# Mutating a nanobody against a bacterial SCP domain protein

The target is a bacterial SCP orthologue domain-containing protein from Actinomycetota.

Target sequence: MAARRSIDPAKTRAAVSSLAEWLRDPGRRPEPGRSELGDAVRLTARTLAAVAPGSSVEVRVPPFVAVQCISGPEHRRGNPPNVVETDARTWLLLATGLQTVTDAAATGALQLSGSRAGEIGQWLPLVAIDGG

Starting nanobody, numbered sequentially along the chain: QVQLVESGGGSVQPGESLRLSCQASGRTIDTFVLAWYRQAPGKQRELVARILFYGVAHYGDSAWGRFTISRDNTRNTVYLQMTSLNVEDTAVYYCNGLDTGVEEGEPPEEYWGRGTQVTVSS

The predicted pose of the binder on its target:
Amino acid sequence: MAARRSIDPAKTRAAVSSLAEWLRDPGRRPEPGRSELGDAVRLTARTLAAVAPGSSVEVRVPPFVAVQCISGPEHRRGNPPNVVETDARTWLLLATGLQTVTDAAATGALQLSGSRAGEIGQWLPLVAIDGG
Amino acid sequence: QVQLVESGGGSVQPGESLRLSCQASGRTIDTFVLAWYRQAPGKQRELVARILFYGVAHYGDSAWGRFTISRDNTRNTVYLQMTSLNVEDTAVYYCNGLDTGVEEGEPPEEYWGRGTQVTVSS
């Protein structure tokens, strides 16, 4: 076996864990540096793409990453694409289970477009950070 | 080559418990998404439980509140603890593994066990 890994589980858990206190209490913790935040976002988004492979849904967390995920028919020209868009902190709350897709969408922090975009909820959380 | 072998199935009475095991060989499961599926006679195969390589678990409606999936990467094994079994749980239970630890740009590799029978009858 030459090369086996498209993801690094230990690195991903470490990156998310380093942000855990800020994720739970942003008012008492300074905002993370852009590099630290970007690493956690990219690693968790790539984890979703790996565990739920496909091209049916695009998850966008600007400015850090966009990934394709979830099996099924590809987007067809003329139909609205299935898109999930959110900010970095909301994405990490979803990835860790500190917030649900339903709650994030209700506040407007998570924007879902297309009939299948909400299917990402079947794969969340991705990483546990307390008691995991 | 990768093989998944289920064990722990059998016949029990309603209300009893069973623990299913699935032993992987040929590759470590550290980057596998592991799942249990079941298929009753005349029905479509359905997801019972799924566990990600970090240990986060998701459950199908039929399992909610009664079944627990777990994994032990050091023993290369995934488990399904089933409690409060009823007749509707009678099915063949299949271990499923999706290896996400493949080369960059390659699709994940999926594996199925041959299944283990669970029968719940008085």

All structures and binding effects described here come from computer predictions, and none has been measured.

1. The first step is Arg27→Lys/Asp30→Ser, in the nanobody's CDR1, where neither original residue keeps a steady contact with the target. What is the predicted verdict on binding? Favorable: binding is stronger, and this variant becomes the parent sequence, the best so far and the basis for further steps. Lys27 and Ser30 make no steady contact either. Elsewhere, binder Arg50 gains a hydrogen bond to the backbone of target Gln122, while binder Phe53 loses target Thr47 and binder Tyr54 loses target Thr12. The contacts do not clearly explain the gain, which may be indirect.

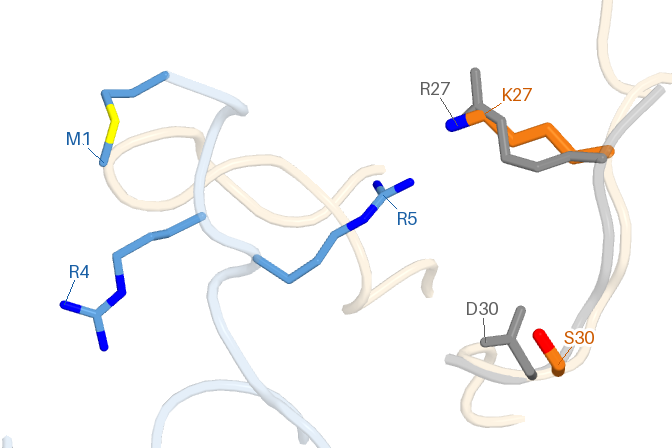
Arg27→Lys/Asp30→Ser is shown with target Met1, Arg4 and Arg5, with old side chains in gray, new ones in orange and target residues in blue. These views use one predicted model apiece and draw its polar contacts as dashes; the discussion ignores those that don't recur across predictions.

2. Consider Leu52→Arg/Thr100→Asp. Leu52 in CDR2 rests against target Leu126. Thr100 in CDR3 lies against target Ile7 and Ala50, and its backbone hydrogen-bonds to target Ser6. Does this variant lose predicted affinity? Yes, a great deal, and the parent sequence stays. The nanobody can no longer be placed on the target with confidence. Both mutations bring charge to nonpolar surfaces, where shedding water is costly, so either could be responsible.

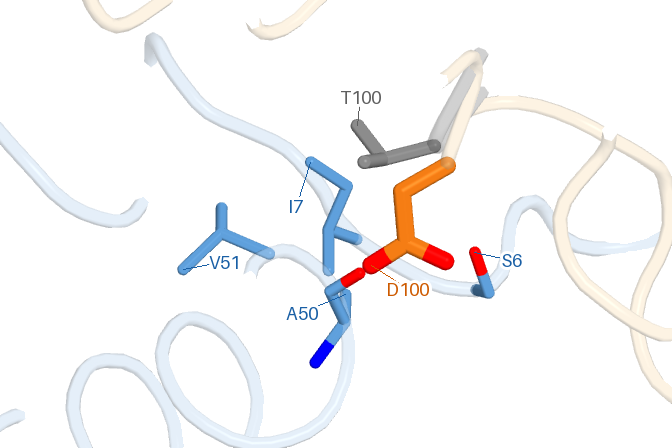
Thr100→Asp, overlaid on the parent's pose, is shown with target Ser6, Ile7, Ala50 and Val51.

3. Arg50 in CDR2 leans on target Trp123 and hydrogen-bonds to the backbone of target Gln122. Glu104 in CDR3 meets target Arg4 through packing, a salt bridge and a hydrogen bond between backbones. Does Arg50→Trp/Glu104→Trp do anything to modelled binding? Yes, it weakens it greatly, and both mutations are dropped. No reliable binding pose emerges. Rigid indole rings may fit poorly where long, flexible side chains sat, although the two effects cannot be separated.

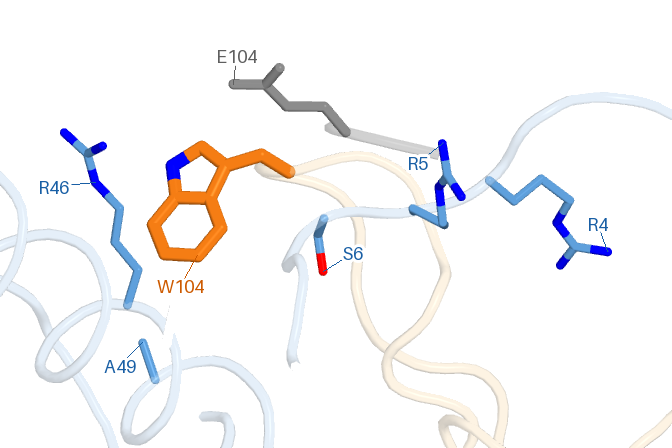
Glu104→Trp is shown with target Arg4, Arg5, Ser6, Arg46 and Ala49.

4. Thr100→Asp/Gly101→Val alters adjacent CDR3 residues. Thr100 sits by target Ser6, Ile7 and Ala50, while Gly101 only grazes target Arg5. What is the predicted verdict? Strongly unfavorable: binding is much weaker, so the parent sequence is kept. The pose is again uncertain. Asp100 is shared with step 2, which suggests that a carboxylate suits this nonpolar spot badly. Valine could also deny the loop a backbone shape that glycine allows.

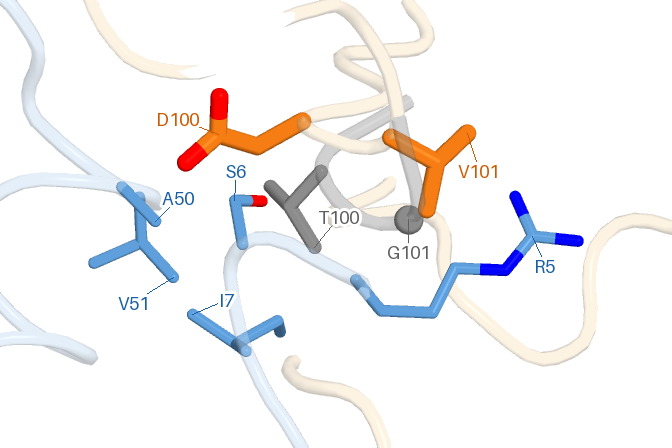
Thr100→Asp/Gly101→Val, overlaid on the parent's pose, is shown with target Arg5, Ser6, Ile7, Ala50 and Val51.

5. Take Tyr54→Glu/His58→Met in CDR2. Tyr54 lies against Pro9 and Arg13 in a target helix and hydrogen-bonds to the backbone of Pro9 and Ala10. His58 contacts target Trp123 and Leu124 and hydrogen-bonds to the backbone of Gln122 and Pro125. Is predicted affinity lost? Yes, heavily, and the variant is set aside. Glu54 only brushes the target, forming no salt bridge with nearby Arg13. Met58 touches target Gln122 and Trp123 without hydrogen bonding. Both rings probably supply a fit and polar contacts that these replacements cannot match.

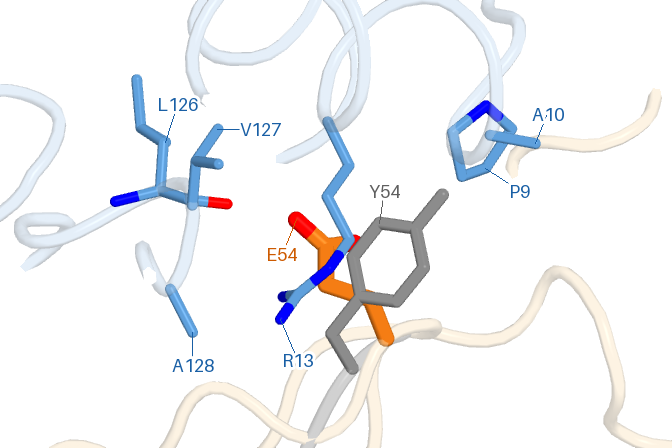
Tyr54→Glu is shown with target Pro9, Ala10, Arg13, Leu126, Val127 and Ala128.

6. Val56 in CDR2 nestles against Pro125, Val127 and Ala128 in a target loop, and Val102 in CDR3 shares a backbone hydrogen bond with target Ser6. Does Val56→Thr/Val102→Asp affect predicted binding at all? Yes, it weakens it sharply, and the parent sequence stands. Thr56 keeps only target Pro125, and Asp102 hardly reaches target Arg5 and Ser6. Binder Tyr54 regains target Thr12, but binder Arg50 loses its hydrogen bond. Threonine has nearly valine's shape, so its reduced contact suggests that this loop prefers a nonpolar partner. The lost backbone bond at 102 may matter as well.

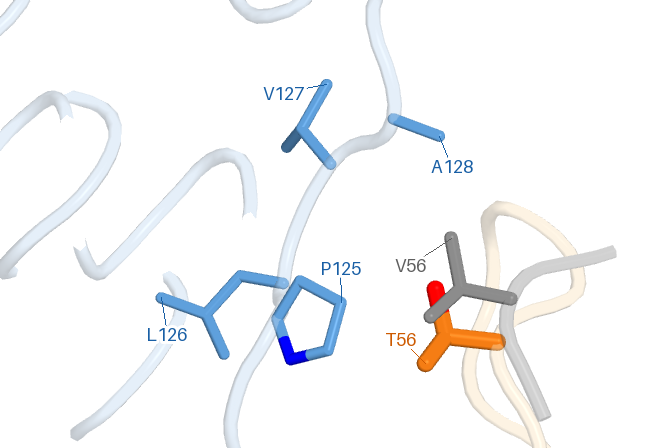
Val56→Thr is shown with target Pro125, Leu126, Val127 and Ala128.

7. In Thr100→Arg/Val102→Thr, both original residues hydrogen-bond to target Ser6 through their backbones, and Thr100 also touches target Ile7 and Ala50. What is the computed verdict on binding? Unfavorable by a wide margin, so neither mutation is retained. The prediction settles on no dependable pose. Variants with either sign of charge at position 100 have now fared badly, consistent with a site that favors a compact, uncharged residue, though Thr102 may contribute.

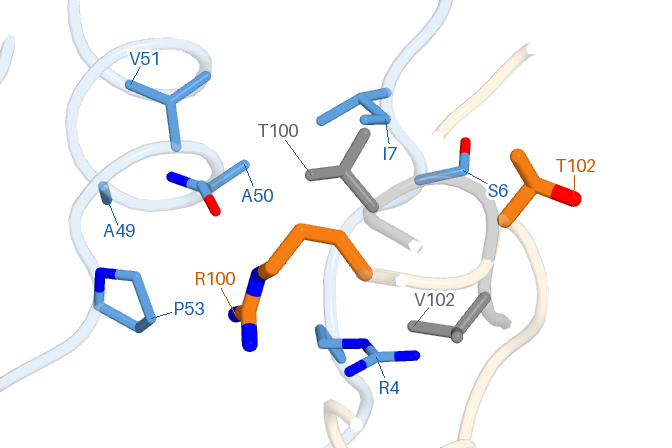
Thr100→Arg/Val102→Thr is shown with target Arg4, Ser6, Ile7, Ala49, Ala50, Val51 and Pro53.

8. Leu52 contacts target Leu126, and its neighbor Phe53 covers target Ile7, Pro9 and Val51. Does Leu52→Val/Phe53→Leu lose predicted affinity? Yes, far weaker binding is expected, and the parent sequence is unchanged. The variant's position on the target is uncertain. Both replacements are hydrophobic but smaller, so the likely lesson is that this patch needs enough bulk to fill it as well as the right chemistry.

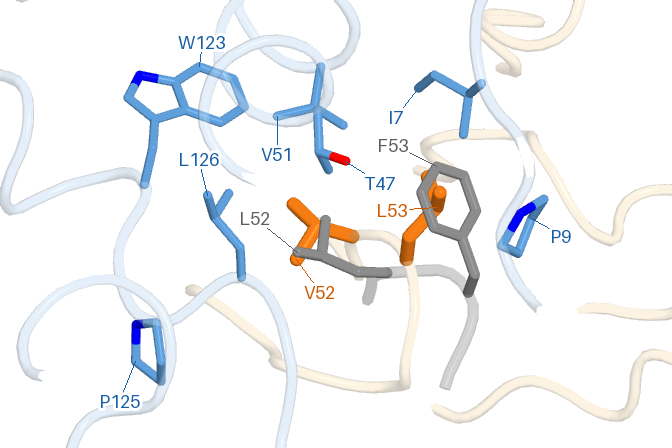
Leu52→Val/Phe53→Leu is shown with target Ile7, Pro9, Thr47, Val51, Trp123, Pro125 and Leu126.

9. Val56 sits against target Pro125, Val127 and Ala128, while Pro108 in CDR3 meets target Pro53. Does Val56→Leu/Pro108→Tyr do anything to modelled binding? Yes, it weakens it, though less severely than step 8, and it is not adopted. Leu56 keeps valine's partners, and Tyr108 reaches target Arg5 as well as Pro53, but binder Phe53 loses target Val51. The larger side chains may shift the fit, or CDR3 may miss proline's rigidity. Touching more of the target does not guarantee a better design.

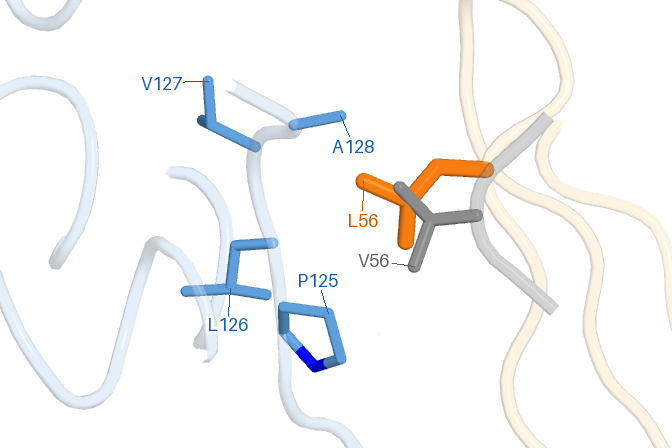
Val56→Leu is shown with target Pro125, Leu126, Val127 and Ala128.

10. Now take Arg50→Ala/Tyr54→Leu. Arg50 engages target Gln122 and Trp123, and Tyr54 engages target Pro9, Ala10 and Arg13. What is the predicted verdict? Unfavorable: binding is much weaker, and the parent sequence remains. Ala50 still touches target Trp123. Leu54 contacts target Pro9, Arg13 and Val127, and its backbone hydrogen-bonds to Arg13. Binder Phe53, Val56 and His58 even add packing. However, the hydrogen bonds to the backbone of target Gln122, Pro9 and Ala10 from the mutated positions are gone, and the extra packing apparently cannot compensate.

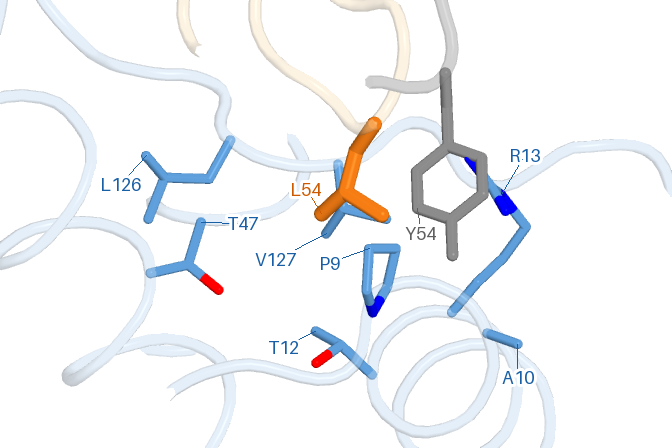
Tyr54→Leu is shown with target Pro9, Ala10, Thr12, Arg13, Thr47, Leu126 and Val127.

11. Phe53 lies over target Ile7, Pro9 and Val51, and Thr100 sits by target Ser6, Ile7 and Ala50. Does the Phe53→Trp/Thr100→Val variant lose predicted affinity? No, it gains a great deal and becomes the parent sequence. Both new residues keep the same partners, the backbone bond to target Ser6 survives, and binder Val56 adds target Leu126. Tryptophan's broader ring probably covers the hydrophobic patch more fully, while valine swaps threonine's hydroxyl for a methyl beside nonpolar neighbors. Neither mutation is tested alone, so the credit belongs to the pair.

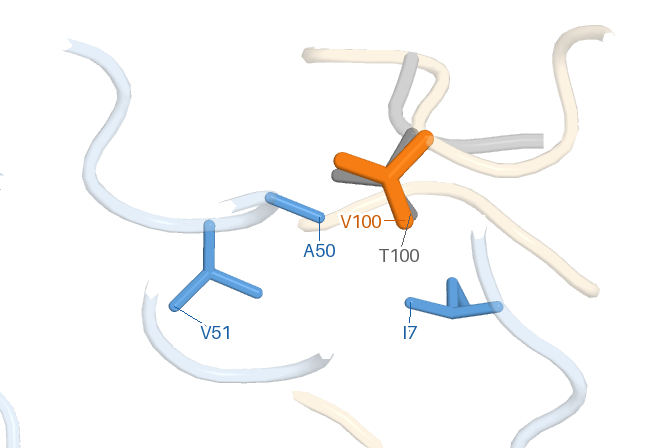
Thr100→Val is shown with target Ile7, Ala50 and Val51.

12. In CDR3, Glu103 touches target Ala3, and Glu104 holds target Arg4 by a salt bridge, packing and a backbone hydrogen bond. Does Glu103→Met/Glu104→Ala do anything to predicted binding at all? Not really: it is about neutral, and the parent sequence keeps both glutamates. Met103 still touches target Ala3, while Ala104 only skims target Arg4, Arg5 and Ser6. The salt bridge seems dispensable, perhaps because water competes for charges near the end of the target chain. Its loss alone is therefore unlikely to explain step 3.

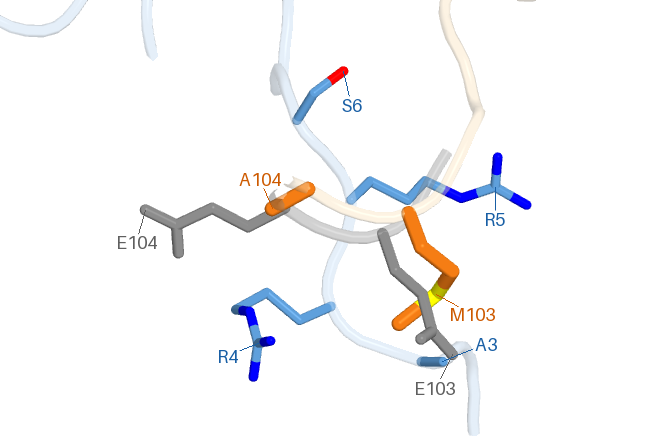
Glu103→Met/Glu104→Ala is shown with target Ala3, Arg4, Arg5 and Ser6.

13. In the current parent sequence, Arg50 rests on target Trp123, and Tyr54 on target Pro9, Ala10 and Arg13. What is the computed verdict on Arg50→Ser/Tyr54→Ile? Very unfavorable: binding is far weaker, and the variant is discarded. No trustworthy pose is found. As in step 10, both side chains shrink, and they probably cannot span the distance that arginine and tyrosine cover.

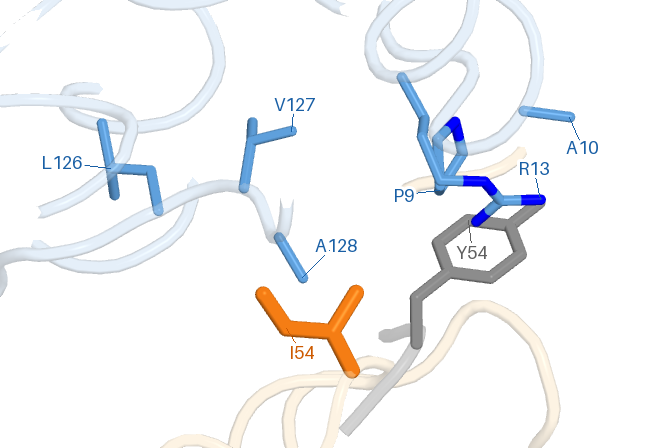
Tyr54→Ile is shown with target Pro9, Ala10, Arg13, Leu126, Val127 and Ala128.

14. Ser30→Asp/Thr31→Leu changes two CDR1 residues that have no lasting contact with the target, and restores the starting residue at 30. Is predicted affinity lost? No, affinity is gained, and this becomes the parent sequence. Asp30 makes no steady contact, but Leu31 reaches target Pro9, which binder Trp53 and Tyr54 also touch. Extending the nonpolar cover over this proline is the likeliest reason, although an indirect effect of Asp30 remains possible.

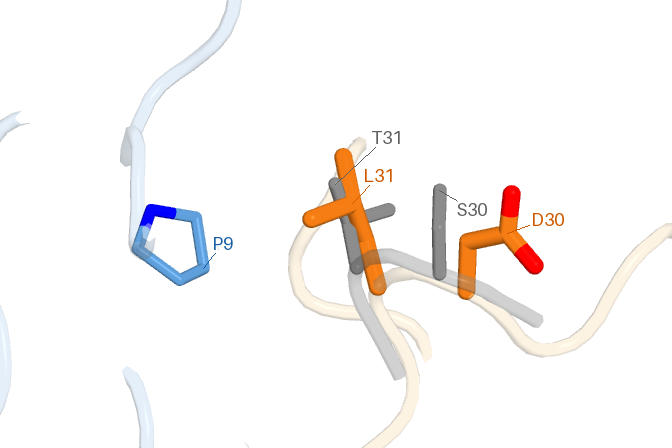
Ser30→Asp/Thr31→Leu is shown with target Pro9.

15. Leu31 touches target Pro9, and Tyr54 touches target Pro9, Ala10 and Arg13. Does Leu31→Asn/Tyr54→Phe affect modelled binding? Yes, it weakens it greatly, so the parent sequence is retained. Asn31 gives up target Pro9 for a hydrogen bond to target Arg5. Phe54 loses target Ala10 but adds Thr12, Val127 and a bond from its own backbone to Arg13, while binder Trp53 picks up target Thr47. Losing leucine's nonpolar contact may be costly, and tyrosine's hydroxyl may help position its ring. This pair cannot show which matters more.

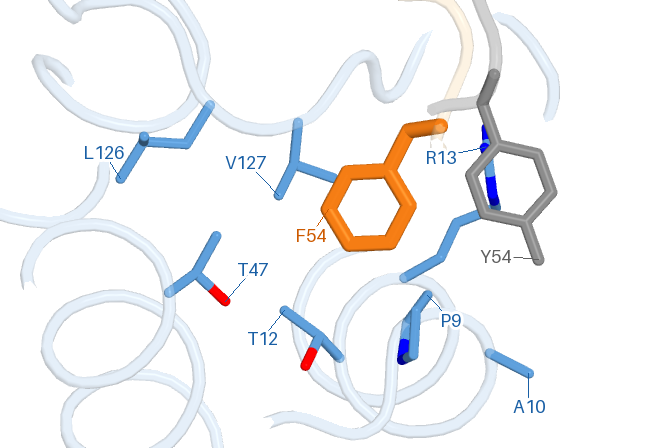
Tyr54→Phe is shown with target Pro9, Ala10, Thr12, Arg13, Thr47, Leu126 and Val127.

16. Arg50 and His58 both contact target Trp123, and they hydrogen-bond to the backbone of target Gln122 and Pro125 respectively. His58 also touches target Leu124. What is the predicted verdict on Arg50→Phe/His58→Asn? Unfavorable: binding is much weaker, and neither mutation is kept. Phe50 still meets target Trp123 but has no side-chain donor, and Asn58 makes only glancing contacts. Binder Trp53 gains target Thr47, but binder Tyr54, Val56 and Pro108 each lose contact with a partner. The original pair probably helps hold the wider interface in register.

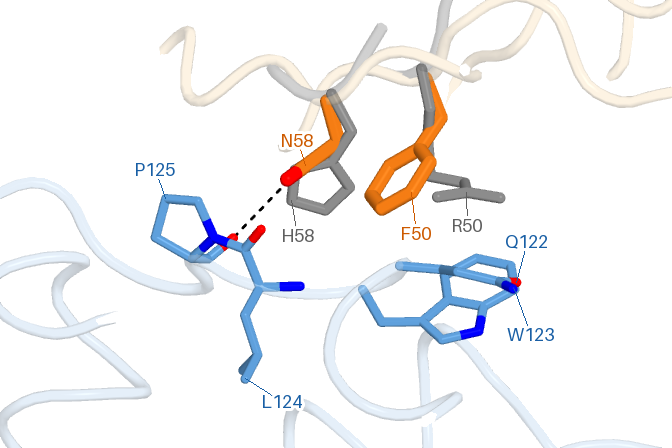
Arg50→Phe/His58→Asn is shown with target Gln122, Trp123, Leu124 and Pro125.

17. Arg50 engages target Gln122 and Trp123, while Glu103 lies against target Ala3. Does Arg50→Thr/Glu103→Gln lose predicted affinity? Yes, a large loss is computed, and the parent sequence stays. The nanobody has no well-defined pose on the target. Position 103 accepts methionine in step 12, whereas every variant lacking Arg50 fares badly. Thr50 is thus the likelier cause, presumably lacking arginine's reach and hydrogen bonding.

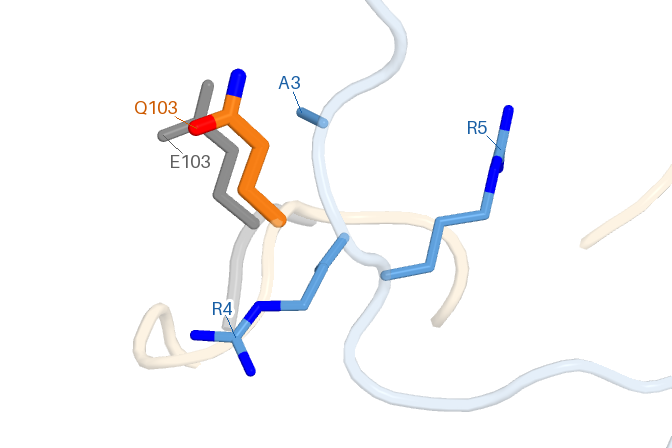
Glu103→Gln is shown with target Ala3, Arg4 and Arg5.

The best design overall is the one from step 14, carrying Arg27→Lys/Thr31→Leu/Phe53→Trp/Thr100→Val relative to the start. Its interface is modelled with confidence, and it is predicted to bind far better than the starting nanobody.

Final sequence: QVQLVESGGGSVQPGESLRLSCQASGKTIDLFVLAWYRQAPGKQRELVARILWYGVAHYGDSAWGRFTISRDNTRNTVYLQMTSLNVEDTAVYYCNGLDVGVEEGEPPEEYWGRGTQVTVSS

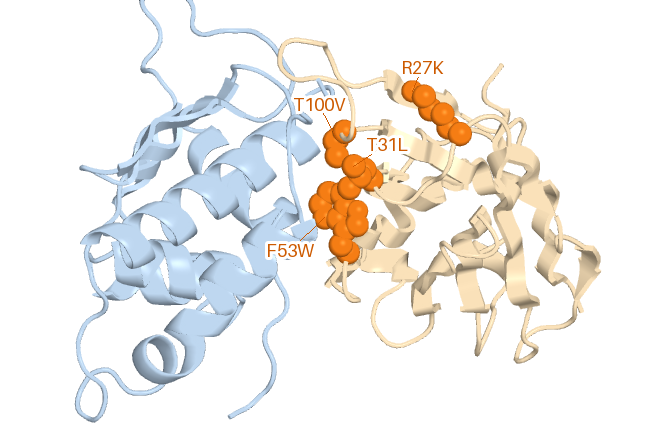
The whole final complex is shown with the target in pale blue, the binder in pale orange and the side chains that differ from the start as orange spheres.

For this target, the predictions favor well-fitted nonpolar cover over its Ile7, Pro9, Ala50 and Val51. On the binder, that means a large aromatic such as tryptophan at 53, a compact hydrophobe such as valine at 100, and leucine at 31. Binder Leu52 and Val56 suit the target loop from Pro125 to Ala128, and binder Val33, Leu98 and Pro108 complete the contact with target Val51 and Pro53.

The predictions also favor keeping binder Arg50 and His58, which combine packing on target Trp123 with hydrogen bonds to nearby backbone, and binder Tyr54 against the helix bearing target Pro9, Ala10 and Arg13. Binder residues 100 to 102 hold target Arg5 and Ser6 through backbone bonds, while the charges at binder 103 and 104 appear optional.

The changes they disfavor are charge at binder 52 or 100, smaller side chains at 52 and 53, polar replacements at 31, 56 or 102, and the tested substitutions of Arg50, Tyr54 and His58. Because every step changes two residues, these preferences for individual positions remain inferences.